# Edits to an antibody Fv against a DUF6950 family protein

The target is a DUF6950 family protein from Sedimenticola selenatireducens, possibly a single domain of it. The site spans helices and loops, mixing hydrophobic and charged residues. All structures and binding effects here come from computer modelling, not experiment.

Target sequence: MMRLDGWEKRLMELLQAAHDRPFEWGNHDCALFAAAGVLAITGNDVAADVRGHYSSAKGALKVLKTLGMADLESATTHLLGNPVDTRLAGRGDVVLVETANGPTLAICAGIYAFAPGEKGSIAMARHAWRNAWKVG

Starting Fv: VH: QVQLVQSGAEVKKPGSSVKVSCKASGYTFTKSKIHWVRQAPGQGLEWIGYIYPLLDSTEYNQKFKDKATITADESTNTAYMELSSLRSEDTAVYYCARSRSGRYYWGQGTLVTVSS VL: DIQMTQSPSTLSASVGDRVTITCSASSSILLVHWYQQKPGKAPKLLIYTTSKLQSGVPARFSGSGSGTEFTLTISSLQPDDFATYYCHQSWNPHNTFGQGTKVEVK

Numbering is sequential along each chain. Initially, the heavy chain meets target Asp49, His53 and Thr66, while the light chain covers target Leu14, Ala36 and Leu39 and nearby loops. Each candidate is compared with the parent sequence, the best design so far.

## Light-chain Leu30Arg

With Leu30Arg, predicted binding is essentially unchanged. This CDR-L1 leucine rests against target Leu14, Ala36 and Leu39, whereas arginine keeps only Leu39. Its aliphatic stem may partly substitute for leucine. The parent sequence stays.

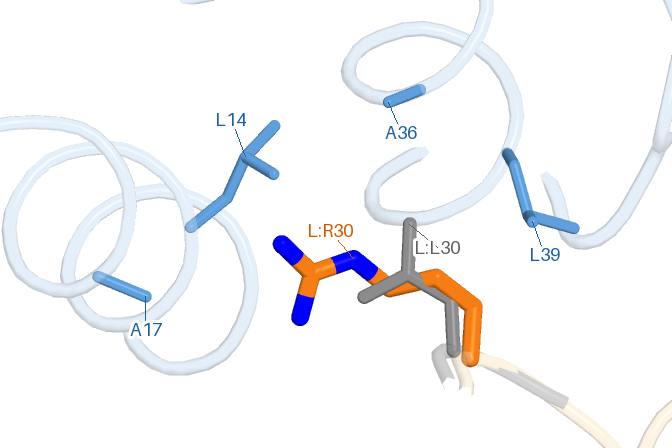
Light-chain Leu30Arg near target Leu14, Ala36 and Leu39, with the old side chain gray, the new one orange and target residues blue. Only one of the repeated predictions is pictured each time, with dashes for its possible hydrogen bonds; the text follows the consensus of the predictions, so the two can differ.

## Heavy-chain Lys31Val

Lys31Val is expected to hurt and is dropped. The CDR-H1 lysine only grazes target Asp49, and the valine candidate cannot be placed reliably. Losing a positive charge near that acid may matter.

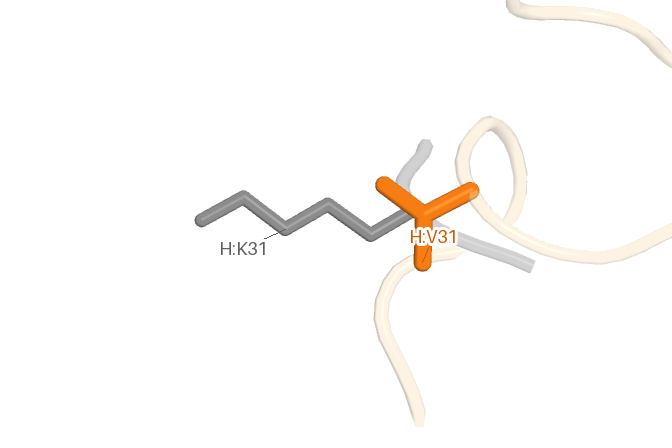
Heavy-chain Lys31Val, with no target residue close enough to draw.

## Heavy-chain Arg100Lys

Arg100Lys makes the modelled interaction stronger and enters the parent sequence. Neither residue holds a consistent target contact from this CDR-H3 position, and both are positive, so the contacts leave the gain unexplained.

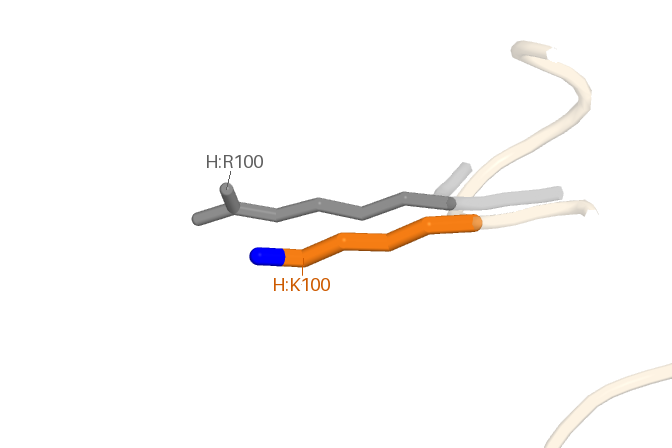
Heavy-chain Arg100Lys, with no target residue near enough to show.

## Heavy-chain Ser57Gly + light-chain Leu31Met

Predicted binding is much weaker with Ser57Gly + Leu31Met, and both are discarded. In CDR-H2, Ser57 brushes target His53; in CDR-L1, Leu31 lies against target Leu39 and Asp45. The candidate has no dependable placement. Either a looser backbone or the loss of leucine's branched shape could be responsible.

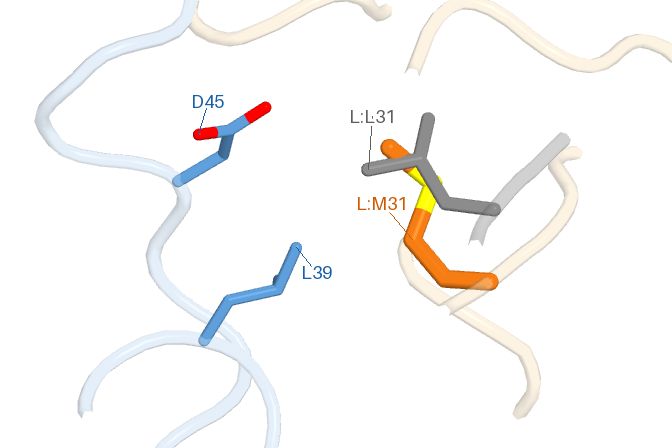
Light-chain Leu31Met beside target Leu39 and Asp45.

## Heavy-chain Ser101Lys + light-chain Trp91Arg

Ser101Lys + Trp91Arg is expected to hurt badly and is not kept. Ser101 in CDR-H3 skirts target Asp45, Ala48 and Asp49, while Trp91 in CDR-L3 leans on target Arg51. The new binding arrangement is uncertain. Lysine may be too long, or arginine may repel target Arg51, but the effects cannot be separated.

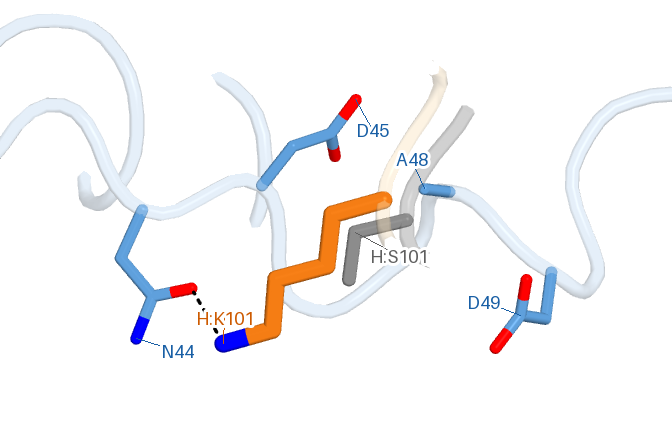
Heavy-chain Ser101Lys near target Asn44, Asp45, Ala48 and Asp49.

## Heavy-chain Lys33Thr

The modelled interaction gets weaker with Lys33Thr, so lysine stays. The shorter CDR-H1 residue still touches target His53 but loses the hydrogen bond to it, and the binder shifts. Heavy-chain Tyr50 gains a hydrogen bond to the target Gly52 backbone, Tyr52 leaves target Asp49, and Leu55 trades target His53 and Thr66 for Tyr54 and Lys62. The losses apparently outweigh the gains.

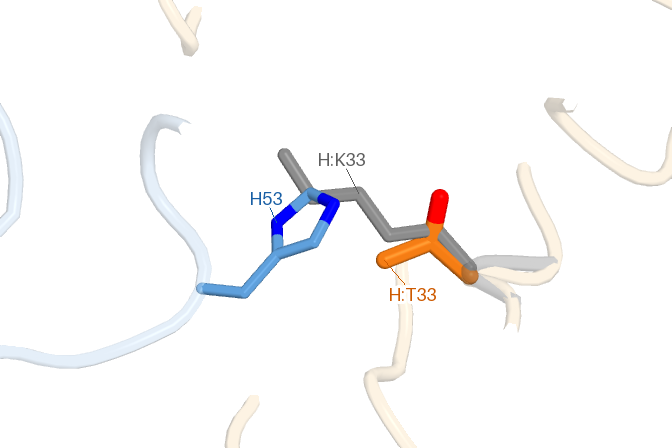
Heavy-chain Lys33Thr at target His53, with the old binder laid onto the new pose.

## Heavy-chain Gly102Asn + light-chain Leu30Gln

With Gly102Asn + Leu30Gln, predicted binding is much stronger, and both are carried forward. Where glycine only skimmed target Ala48, Asn102 in CDR-H3 hydrogen-bonds to target Asp45. Gln30 retains leucine's contacts with target Ala36 and Leu39 and adds a hydrogen bond to the Ala36 backbone.

Heavy-chain Lys100 now reaches target Asp49 and heavy-chain Ser57 bonds to target His53, although light-chain Leu31 loses target Leu39. Both new amides find polar partners, which plausibly helps, but neither can be credited alone.

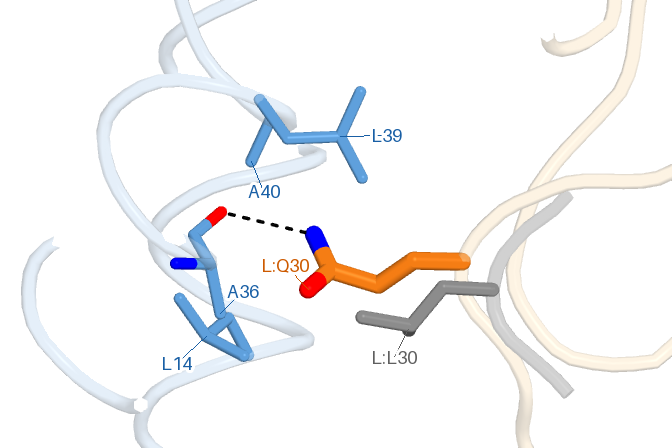
Light-chain Leu30Gln among target Leu14, Ala36, Leu39 and Ala40.

## Light-chain Trp91Tyr

Trp91Tyr leaves the modelled interaction about level and is not adopted. The smaller ring stays against target Arg51 but gives up target Leu39, which light-chain Leu31 picks up, perhaps in compensation.

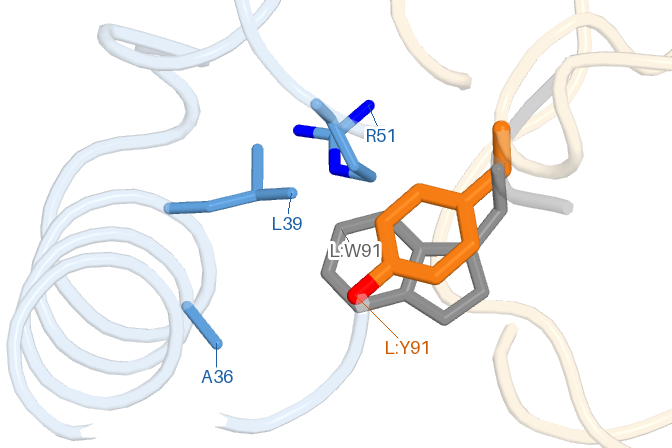
Light-chain Trp91Tyr near target Ala36, Leu39 and Arg51.

## Heavy-chain Asn102Tyr

Asn102Tyr makes predicted binding much weaker, so asparagine remains. Tyrosine also hydrogen-bonds to target Asp45 and presses against both Asp45 and Ala48. Light-chain Lys52 gains a bond to target Asn44, while light-chain Leu31 loses target Asp45. The ring may crowd this region, though the contacts hardly explain so large a drop.

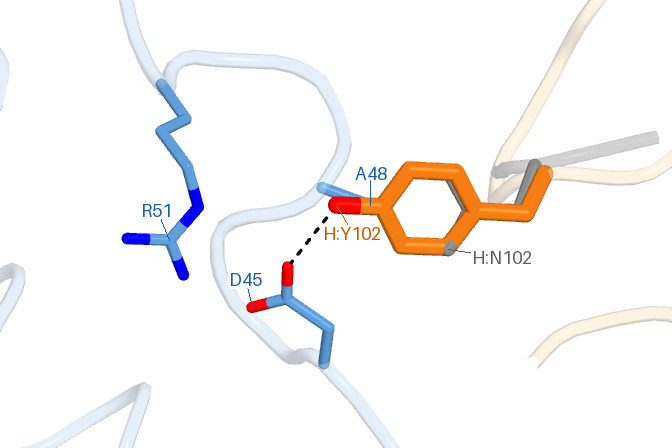
Heavy-chain Asn102Tyr beside target Asp45, Ala48 and Arg51.

## Light-chain Pro93Lys

Pro93Lys is expected to make little difference, and the parent sequence stands. This CDR-L3 proline has only glancing contact with target Asn27 and Gly52. Lysine merely brushes Gly52, and its charge finds no partner.

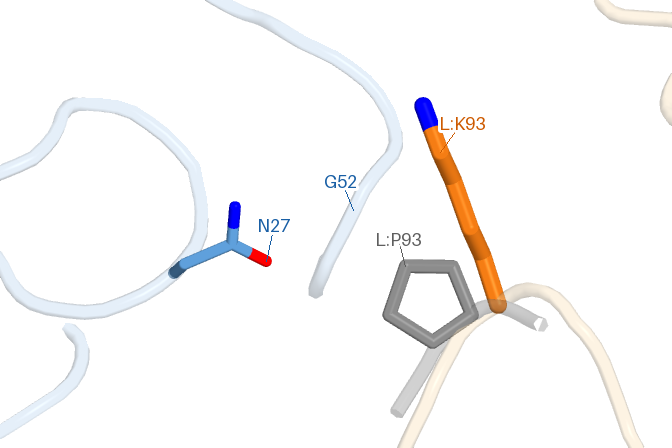
Light-chain Pro93Lys near target Asn27 and Gly52.

## Heavy-chain Lys33Thr

On the current parent sequence, Lys33Thr is expected to help and is retained. This time threonine preserves both the contact and the hydrogen bond with target His53, which may explain the reversal. Heavy-chain Tyr50 again bonds to the target Gly52 backbone, and light-chain Pro93 settles against target Asn27. These gains come despite heavy-chain Tyr52 losing a backbone bond to target Asp49 and heavy-chain Leu55 leaving target Val63 and Thr66.

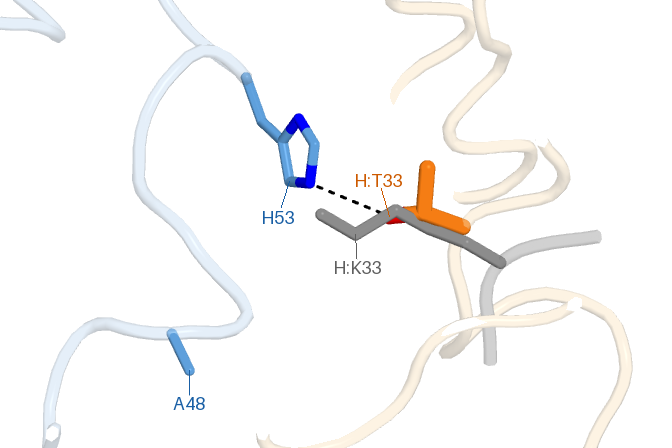
Heavy-chain Lys33Thr near target Ala48 and His53.

## Heavy-chain Ser101Ala + light-chain Leu31Glu

The modelled interaction gets far weaker with Ser101Ala + Leu31Glu, and neither is kept. Ser101 by now hydrogen-bonds to target Asp49 through both backbone and side chain, and Leu31 adjoins target Asp45. The candidate yields no trustworthy arrangement. Removing the hydroxyl and placing an acid beside an acid are both plausible causes.

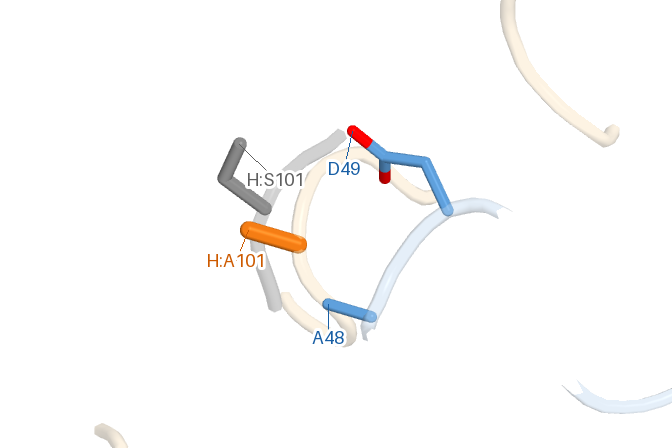
Heavy-chain Ser101Ala near target Ala48 and Asp49, with the candidate laid onto the earlier design's pose.

## Light-chain Lys52Thr

Predicted binding is weaker with Lys52Thr, which is set aside. The CDR-L2 lysine just reaches target Gly43 and Asn44, whereas threonine makes no lasting contact. Length or positive charge may count for more than this faint contact suggests.

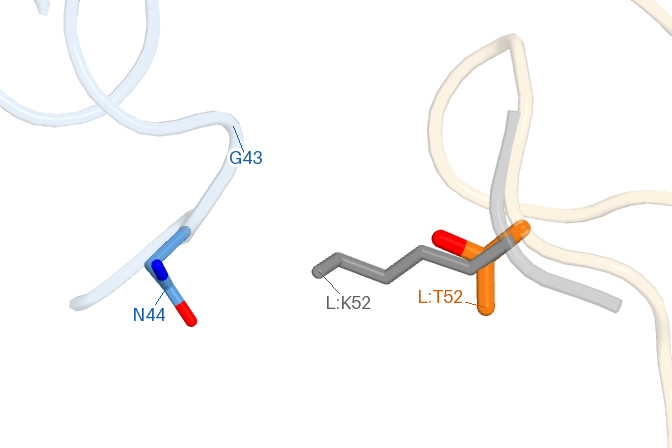
Light-chain Lys52Thr near target Gly43 and Asn44.

## Heavy-chain Leu54Ile

Leu54Ile is expected to hurt, so leucine stays. Both isomers touch target Thr66 from CDR-H2. However, heavy-chain Ser101 loses a hydrogen bond to target Asp49, light-chain Ser66 leaves target Arg10, and light-chain Trp91 leaves target Ala36. Branching closer to the backbone may subtly alter how the Fv sits.

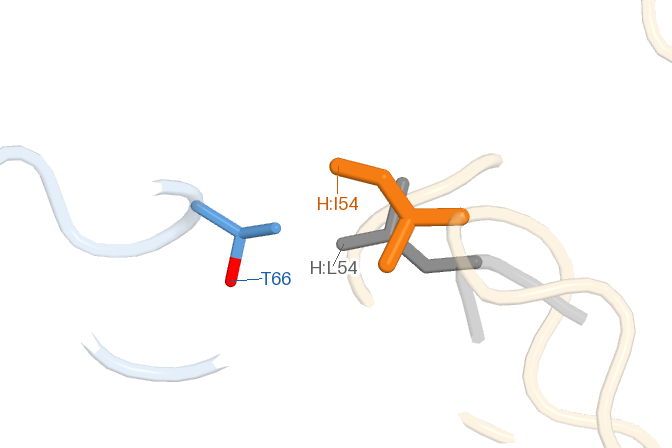
Heavy-chain Leu54Ile against target Thr66.

## Light-chain Trp91Tyr + Pro93Lys

Together, Trp91Tyr + Pro93Lys make predicted binding stronger and join the parent sequence. Tyr91 keeps target Ala36 but trades tryptophan's contacts with target Leu39 and Arg51 for a backbone hydrogen bond to Arg51. Lys93 keeps proline's contacts with target Asn27 and Gly52, adding a salt bridge to target Glu24 and a backbone hydrogen bond to Asn27. Light-chain Gly67 also bonds through its backbone to target Glu13.

Each edit was neutral alone, but before heavy-chain Thr33 was present. The gain could reflect cooperation within CDR-L3, the changed background, or both.

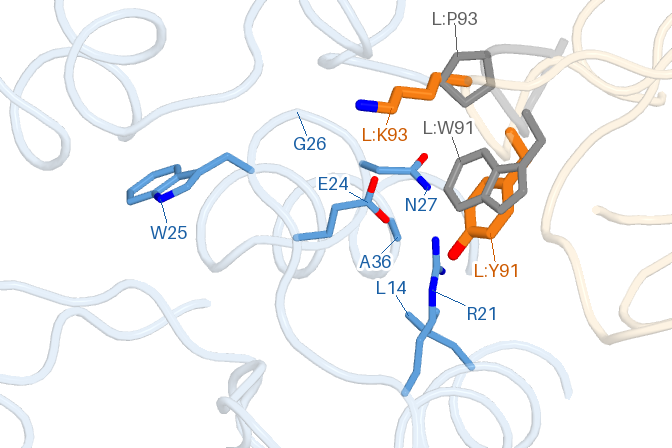
Light-chain Trp91Tyr + Pro93Lys near target Glu24, Asn27 and Ala36.

## Heavy-chain Tyr52Arg

With Tyr52Arg, the modelled interaction gets weaker, and tyrosine is retained. Both residues touch target His53 from CDR-H2, and arginine also contacts target Asp49 and hydrogen-bonds to its backbone. Nearby contacts rearrange: heavy-chain Tyr50 and Leu55 turn to target His53, leaving target Gly52 and Lys62 respectively. The aromatic ring may support this region better.

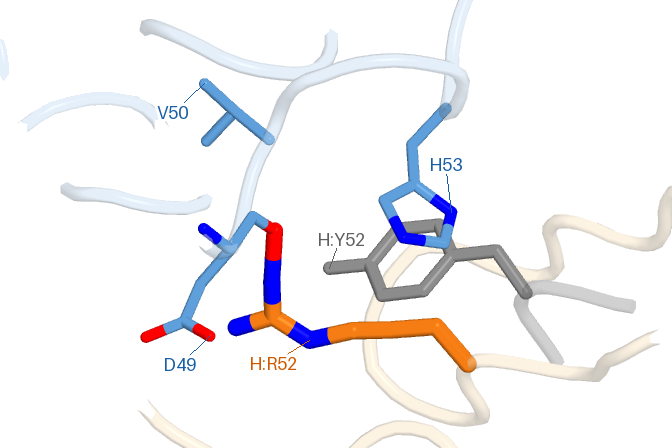
Heavy-chain Tyr52Arg beside target Asp49, Val50 and His53.

## What the target wants from a binder

The best design carries heavy-chain Lys33Thr + Arg100Lys + Gly102Asn and light-chain Leu30Gln + Trp91Tyr + Pro93Lys. Its interface is modelled with confidence, and its predicted binding is much stronger than the starting Fv's.

Final sequence: VH: QVQLVQSGAEVKKPGSSVKVSCKASGYTFTKSTIHWVRQAPGQGLEWIGYIYPLLDSTEYNQKFKDKATITADESTNTAYMELSSLRSEDTAVYYCARSKSNRYYWGQGTLVTVSS VL: DIQMTQSPSTLSASVGDRVTITCSASSSIQLVHWYQQKPGKAPKLLIYTTSKLQSGVPARFSGSGSGTEFTLTISSLQPDDFATYYCHQSYNKHNTFGQGTKVEVK

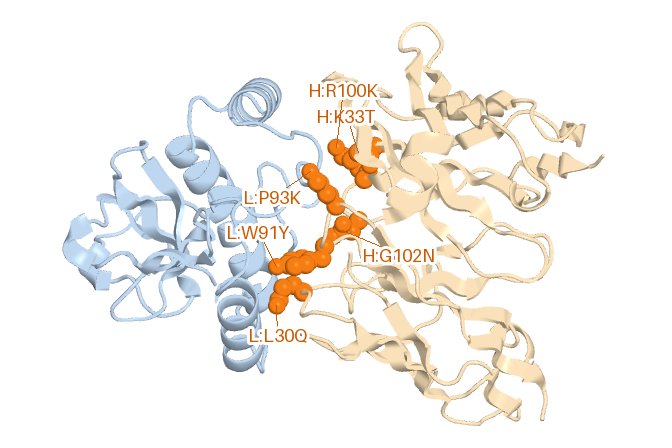
The final complex, with the target pale blue, the binder pale orange and side chains that differ from the start as orange spheres.

The predictions favor complementary polar groups at the target's acids. Heavy-chain Lys100 forms a salt bridge with target Asp49, while compact Ser101 and Asn102 hydrogen-bond to Asp49 and Asp45 respectively. Light-chain Lys93 pairs with target Glu24, and light-chain framework Ser66 and Gly67 bond to target Glu13.

Around target Gly52, His53, Lys62 and Thr66, they favor heavy-chain tyrosines at 50 and 52, leucines at 54 and 55, and, in the later background, threonine at 33. Target Leu14, Ala36 and Leu39 suit side chains with nonpolar surface, here light-chain Gln30, Leu31 and Tyr91. Long, basic light-chain Lys52 reaches target Gly43 and Asn44.

The predictions argue against valine at heavy-chain 31, arginine at 52, isoleucine at 54 and especially tyrosine at 102, as well as threonine at light-chain 52. Changes at heavy-chain 57 and 101 or light-chain 31, and arginine at light-chain 91, warrant caution, although they fare poorly only in pairs that obscure the cause.